User: The target is a tetratricopeptide repeat protein from an unclassified Streptomyces: MGAGTHEEALALDERTLEALRRVLGVEHPDTLRTATGLAADLADVGRVEEAVDLGEETLGVQRRVLGVEHPNTLATAHNLAVRLAAVGRVEEARTRCAPCATTV

The starting binder is a nanobody: QVQLQESGGGLVQAGGSLRLSCAASGNIFSISVMGWYRQAPGKERELVAGILSSGISVYADSVKGRFTISRDNAKNTVYLQMNSLKPEDTAVYYCAVLGGGDTLFRGRKIYWGQGTQVTVSS

In silico complex, binder last:
């Protein structure tokens, strides 16, 4: 057993998400929350492109089901933008962050 | 930080039952998943059961129908009822909590308990 806590968090979130998609469906709030957590785990272990892919999928569902202004949707968009910027995809990052930057 | 206090392990004959409990305390901002892992000597740590704050649970195939996980959200406590125990269930059982993190999901960590020995004799 040599994996750090981030690797272990990744493993737990992967198994949990798999089960939740079957039991609750892709659009259920617990499924979406777990997917958001898995994207964070992926980023924490350096698998940033995978985190981006999962984040885009999750954001699409959240916008449809929860709405563009929902706090969880905005958080996913923010995290996705940060990860896109980290890999040099700056214009995509700005596109994803525009809704979360319209406060006040 | 999160602290985990496990209890309920011990020695039991095959076919018997044990109930494990694990209470989480400390800086518990958000606990999304609580669960149990086990590790037998010379083997990798494996997921036994997990439960969300909603009460939805997942199980390893090897324990389905014999083990039941439950959760008391008010006490941040998870329980594992282990029935029809087999010698193959012998292991150190670890409580695990996936928690922490803010609304931007920063700082998420899995926290481990100290482990409690479960020994099932034939």
């Amino acid at each position: 057993m040599g994996a750090g806590t981030h690797e272990e968090a990744l493993a737990l979130d992967e198994r949990t998400l798999e089960a939740l998609r079957r039991v609750l469906g892709v659009e259920h709030p617990d499924t979406l929350r777990t997917a958001t957590g898995l994207a964070a785990d992926l980023a924490d272990v350096g698998r940033v492109e995978e985190a981006v892919d999962l984040g885009e999928e999750t954001l699409g569902v959240q916008r449809r089901v929860l709405g563009v202004e929902h706090p969880n949707t905005l958080a996913t968009a923010h995290n996705l933008a940060v990860r896109l910027a980290a890999v040099g995809r700056v214009e995509e990052a700005r596109t994803r962050c525009a809704p979360c930057a319209t406060t006040v | 930080q999160v602290q985990l206090q496990e209890s309920g392990g011990g020695l039991v004959q095959a076919g018997g039952s044990l109930r494990l409990s694990c209470a989480a305390s400390g800086n518990i901002f958000s606990i999304s998943v609580m669960g149990w892992y086990r590790q037998a000597p010379g083997k990798e740590r494996e997921l036994v059961a997990g439960i969300l704050s909603s009460g939805i649970s997942v199980y390893a195939d090897s324990v389905k129908g014999r083990f039941t996980i439950s959760r008391d959200n008010a006490k941040n406590t998870v329980y594992l009822q282990m029935n029809s125990l087999k010698p193959e269930d012998t292991a150190v059982y670890y409580c695990a909590v996936l928690g922490g993190g803010d609304t931007l999901f920063r700082g998420r960590k899995i926290y481990w308990g100290q482990g409690t020995q479960v020994t099932v004799s034939s």

How does it sit?

Reply: It lies across the target's helices. Numbering each chain sequentially, its CDR2 covers target Leu20, Leu24 and Asp30, its framework meets Glu8, Leu12 and Arg15, and its CDR3 stretches from Ala9 to Asn79. Every structure and change in binding here is computed, not measured.

User: The first step is F105H, in CDR3, where Phe105 rests on target Arg33, Thr36 and Gly37. Is that an improvement or a regression?

Reply: A predicted improvement, so it joins the parent sequence. His105 hydrogen-bonds to target Thr36 and the Gly37 backbone, suggesting a polar ring suits this spot, though binder Ser54 loses its bond to target Asp30.

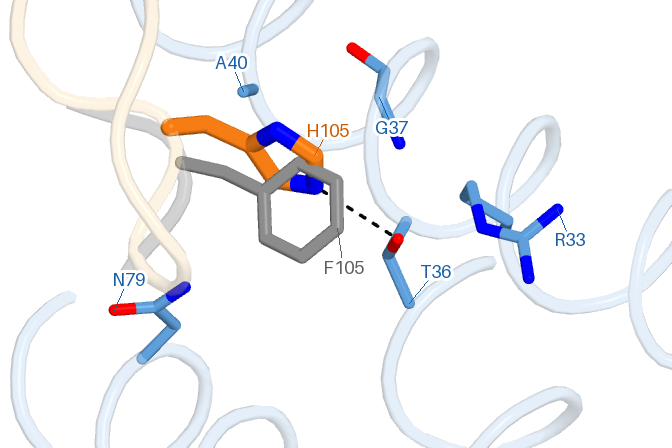
F105H by target Arg33, Thr36 and Gly37, with the old side chain gray, the new one orange and target residues blue. Here and below, any dashes link polar atoms that lie close in one sampled model; only those that persist from model to model count as bonds in the text.

User: Ser32, in CDR1, has no steady contact. What happens with S32W?

Reply: Predicted binding improves, and it stays. Trp32 lies against target Asp30 and Arg33 and hydrogen-bonds to Thr34, probably filling unused space. The pose shifts, restoring Ser54's bond and linking the binder's Gly107 backbone to target Asp44.

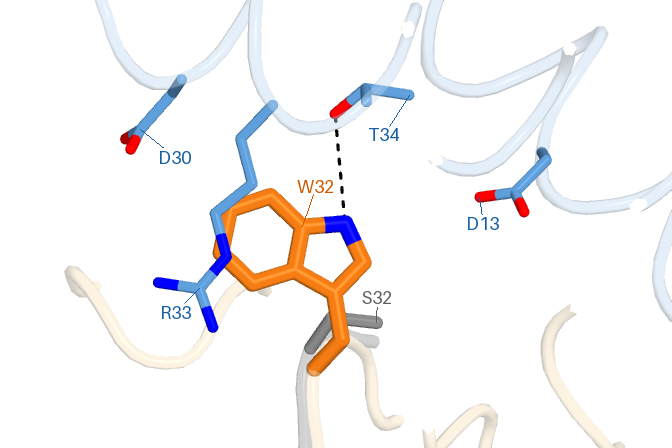
S32W by target Asp30, Arg33 and Thr34.

User: CDR3's Arg108 forms a salt bridge with target Asp13 and hydrogen bonds with Asp41 and the Arg33 backbone. Is R108Q bad news?

Reply: Yes, predicted binding suffers badly, with no reliable pose. Glutamine is shorter and neutral, so it cannot supply that salt bridge.

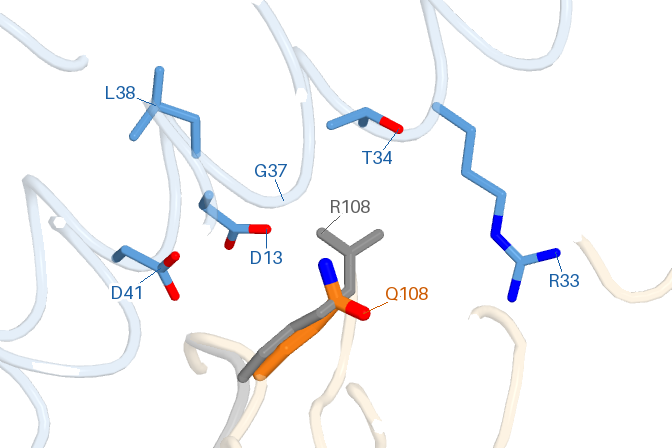
R108Q by target Asp13, Arg33 and Asp41.

User: Next come L104K, R106Y and K109R. Leu104's backbone bonds to target Asn79, Arg106 grazes Ala40 and Asp44, and Lys109 grazes Ala9. Better or worse than the parent sequence?

Reply: Worse, by prediction. The new residues only brush the target, and the backbone bonds to target Asn79 and Asp41 disappear. No single mutation can be blamed.

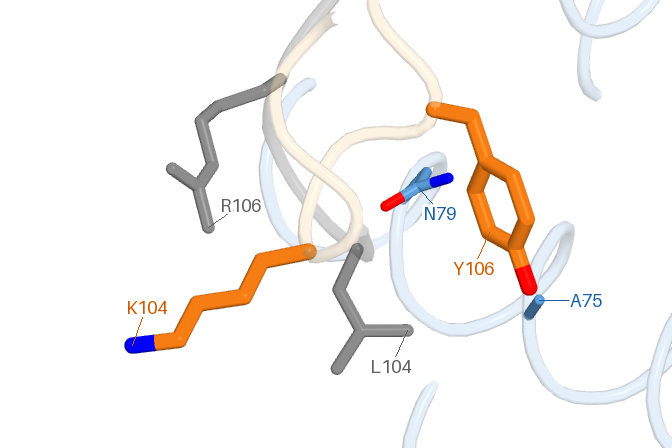
R106Y and L104K by target Ala75 and Asn79, with the old binder overlaid on the new pose.

User: CDR2's Leu52 touches target Leu20 and Asp30. What does L52K do?

Reply: Predicted binding gets much weaker, and the placement becomes uncertain. Despite the nearby aspartate, a charge probably fits poorly against target Leu20.

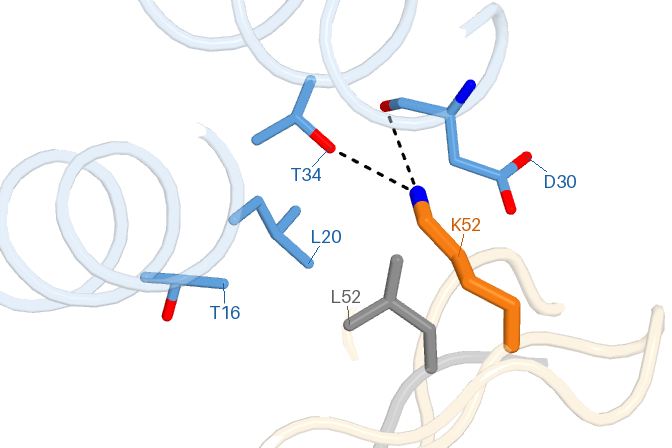
L52K by target Leu20 and Asp30.

User: Does R108Y hurt, replacing the arginine paired with target Asp13?

Reply: Yes, heavily in the prediction, and no dependable pose emerges. An aromatic ring apparently cannot stand in for arginine's charged tip.

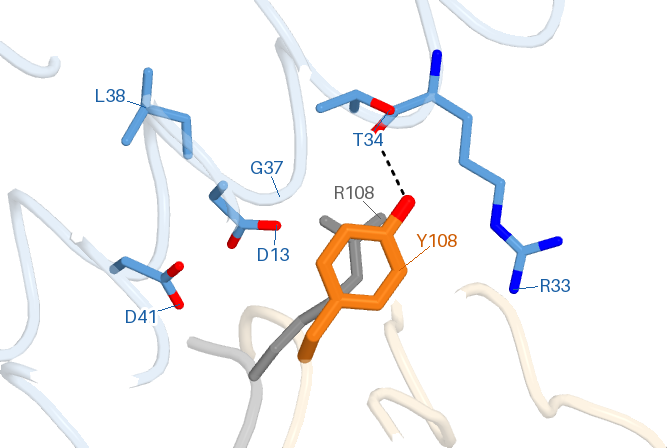
R108Y by target Asp13, Arg33 and Asp41.

User: CDR3's Ile110 bonds backbone to backbone with target Gly4 and contacts Glu8, Ala9 and Leu12. Is I110V a gain or a loss?

Reply: A large predicted loss, leaving the pose unresolved. Valine may be too short to fill the space against this helix.

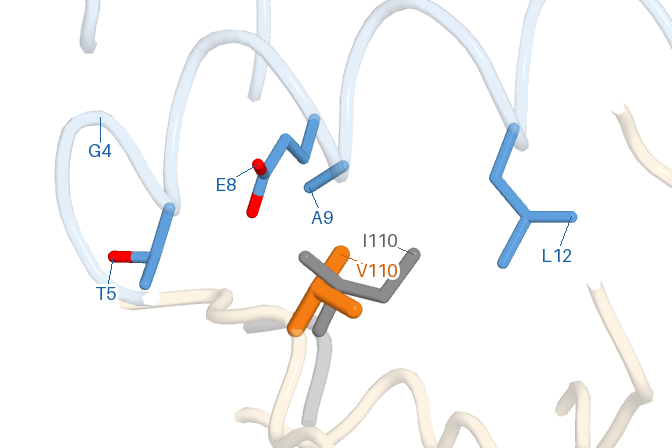
I110V by target Gly4, Glu8, Ala9 and Leu12.

User: What happens with L104P and Y111F? Leu104 has its backbone bond to target Asn79, and Tyr111 touches Ala3.

Reply: Predicted binding improves, and both enter the parent sequence. Pro104 only skims target Asn79 and Arg83, while Phe111 keeps the Ala3 contact. The contacts don't explain the gain, though proline might stiffen the loop.

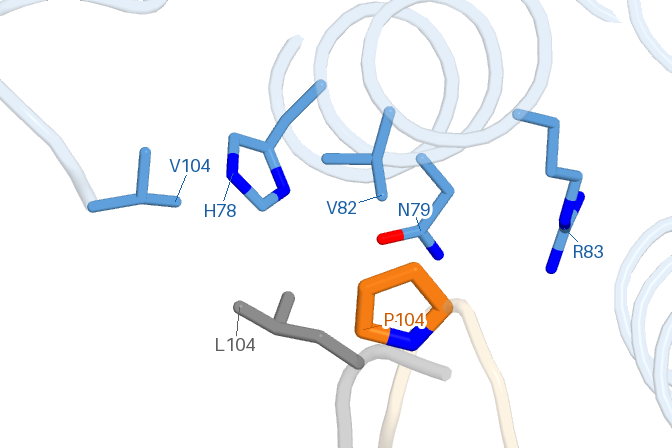
L104P by target His78, Asn79 and Arg83.

User: Trp32 sits against target Asp30, Arg33 and Thr34. Is W32K trouble?

Reply: Yes, predicted binding falls sharply. Lys32 finds no steady partner, and binder Ser54 and Arg108 lose their bonds to target Asp30 and Arg33. The broad ring seems to steady its neighbors.

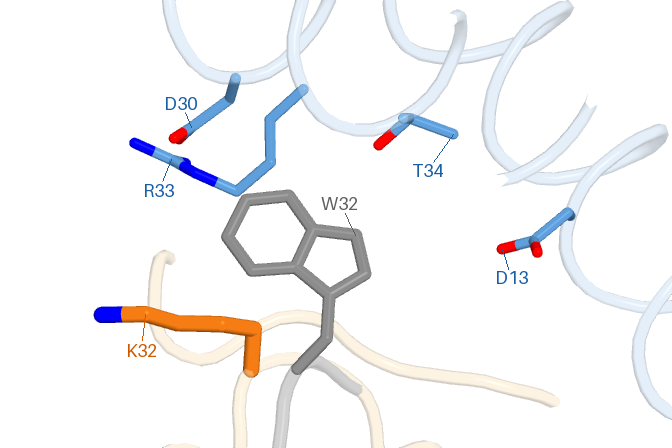
W32K by target Asp30, Arg33 and Thr34.

User: Now R108K with F111M, changing the partners of target Asp13 and Ala3. Improvement or regression?

Reply: A large predicted regression. The pose shifts, Lys108 leaves target Asp13 for Ala3, and Met111 only brushes Gly2 and Ala3. Charge alone may not replace arginine's hydrogen bonding, although Met111 could share the blame.

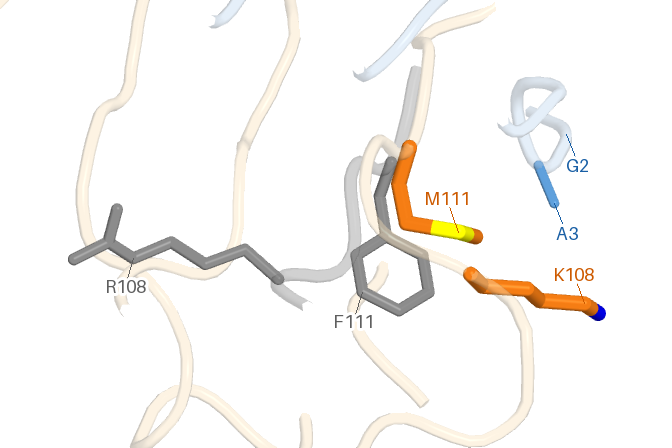
R108K and F111M by target Gly2 and Ala3, with the old binder overlaid on the new pose.

User: CDR3's Thr103 has no steady contact. What comes of T103V?

Reply: Predicted binding weakens. Val103 finds no lasting partner either, so contacts offer no explanation.

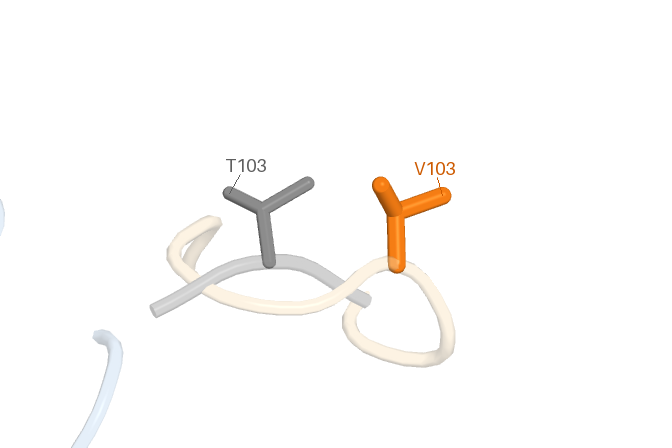
T103V, with no target residue close enough to draw.

User: Ser53 has no steady contact, Leu98 lies on target Ala9, Leu12 and Asp13, and Lys109 grazes Ala9. Are S53T, L98S and K109T bad news?

Reply: Yes, predicted binding suffers greatly, with no trustworthy pose. Losing Leu98's hydrophobic bulk is a plausible cause, but it isn't isolated.

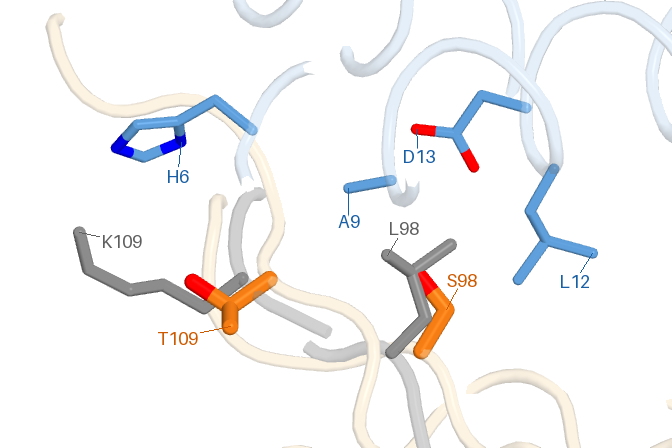
L98S and K109T by target Ala9, Leu12 and Asp13.

User: Take L52I, I110L and F111W. Leu52 touches target Leu20 and Asp30, Ile110 spans Gly4 to Leu12, and Phe111 meets Ala3. Better or worse?

Reply: Predicted to be better, so all three carry forward. Ile52 keeps its partners, Leu110 holds target Gly4, Ala9 and Leu12, and Trp111 covers Gly2 as well as Ala3. Binder Ile56 also regains target Leu20. Closer hydrophobic fit may explain it, but the credit cannot be divided.

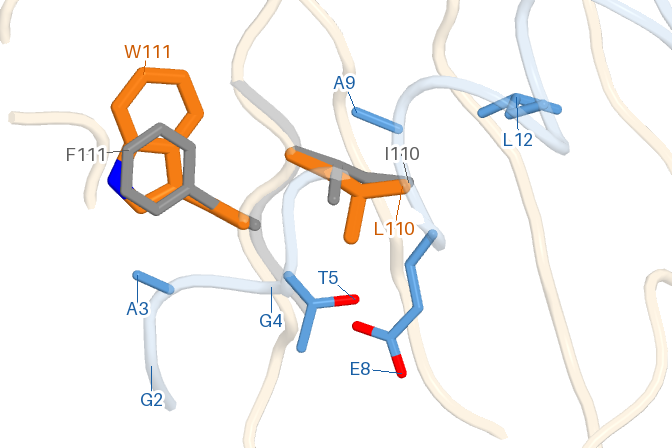
I110L and F111W by target Gly2, Ala3, Gly4, Ala9 and Leu12.

User: Ser54 bonds to target Asp30, and Leu110 sits by Gly4, Ala9 and Leu12. What happens with S54T and L110F?

Reply: Predicted binding gets weaker. Thr54 keeps the bond and Phe110 adds contact with target Glu8, so lost contacts aren't the reason. Either larger side chain might crowd its site.

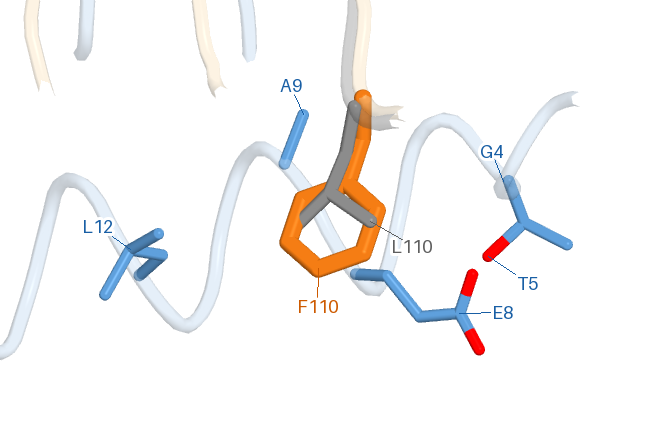
L110F by target Gly4, Glu8, Ala9 and Leu12.

User: Binder Ser30 and Asp102 both graze target Arg33. Do S30G and D102E hurt?

Reply: No, the prediction is neutral, and the parent sequence stands. Glu102 forms a salt bridge with target Arg33, while Gly30 has no steady contact and Leu110 trades target Leu12 for Glu8. An exposed salt bridge may be worth little.

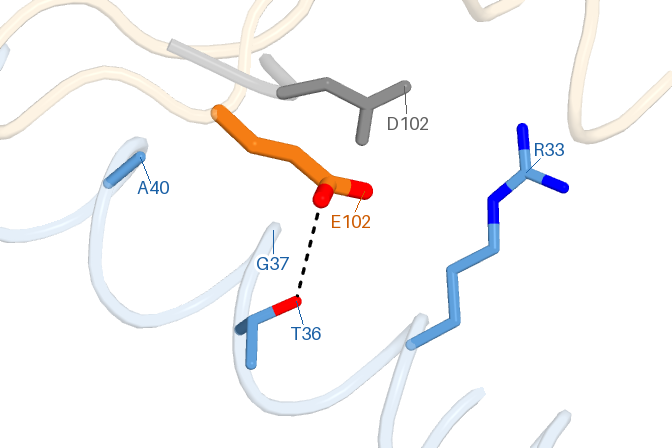
D102E by target Arg33.

User: Is L98Y an improvement or a regression? Leu98 rests on target Ala9, Leu12 and Asp13.

Reply: A large predicted regression. Tyr98 adds hydrogen bonds to target Asp13 and Asp41, but binder Gly107 loses target Asp44 and Arg108 sits less closely against Asp13. The ring probably intrudes on the arginine's site.

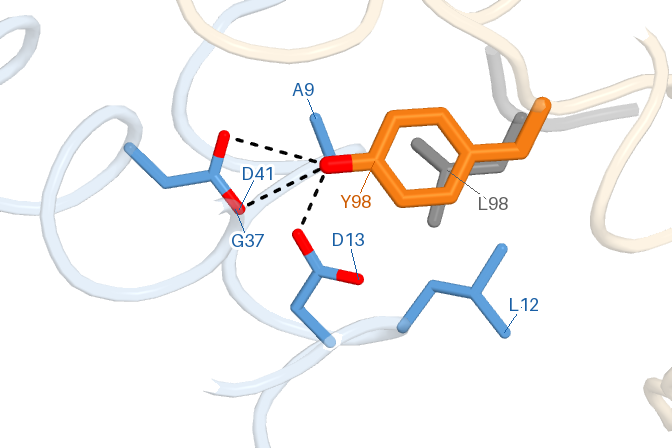
L98Y by target Leu12, Asp13 and Asp41.

User: What about P104L, L110I and W111Y? Pro104 skims target His78, Asn79 and Arg83, Leu110 meets Gly4, Ala9 and Leu12, and Trp111 covers Gly2 and Ala3.

Reply: Predicted binding drops steeply with these starting residues restored. Leu104 contacts target Ala75 and His78, but Ile110 loses Ala9, Tyr111 loses Gly2, and the Gly107 and Arg108 bonds to target Asp44 and Arg33 vanish. The replaced residues seem, as a group, to help seat CDR3.

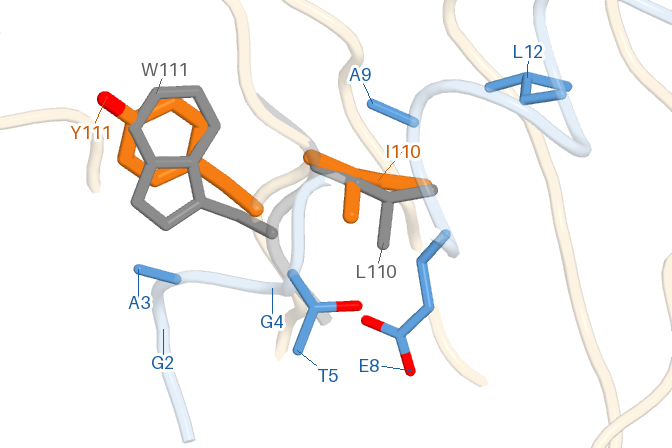
L110I and W111Y by target Gly2, Ala3, Ala9 and Leu12.

User: Arg106 only grazes target Ala40 and Asp44. Is R106S bad news?

Reply: No, it is predicted to be on par and isn't kept. Ser106 brushes the same residues, suggesting this side chain contributes little.

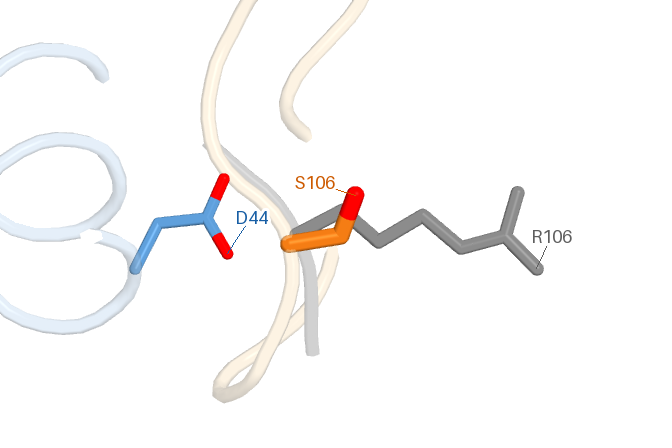
R106S by target Asp44.

User: Which design comes out best?

Reply: The one carrying S32W, L52I, L104P, F105H, I110L and Y111W, with a confidently modelled interface and far better predicted binding than the start: QVQLQESGGGLVQAGGSLRLSCAASGNIFSIWVMGWYRQAPGKERELVAGIISSGISVYADSVKGRFTISRDNAKNTVYLQMNSLKPEDTAVYYCAVLGGGDTPHRGRKLWWGQGTQVTVSS

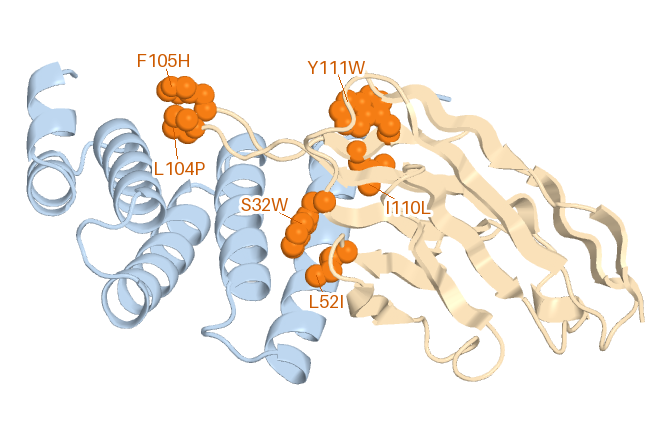
The final complex, with the target pale blue, the binder pale orange and side chains that differ from the start as orange spheres.

User: So what does this target want?

Reply: The predictions favor arginine at binder position 108, facing target Asp13 and Asp41, and tryptophan at 32, against Asp30, Arg33 and Thr34. They favor medium aliphatic side chains on the hydrophobic patches: Ile52 by target Leu20, and Leu98 and Leu110 by Ala9 and Leu12. Binder Ser54 bonds to target Asp30, and Trp111 and Trp112 hold the target's N-terminal end. Pro104 and Trp111 arrived with other mutations, so their individual worth is uncertain, and His105 helped although its contacts don't persist in the final model.

They disfavor replacing Arg108, putting lysine at 32 or 52, shrinking 110 to valine and enlarging 98 to tyrosine. Extra hydrogen bonds or salt bridges are no guarantee of a predicted gain, especially when they disturb the contacts around Arg108.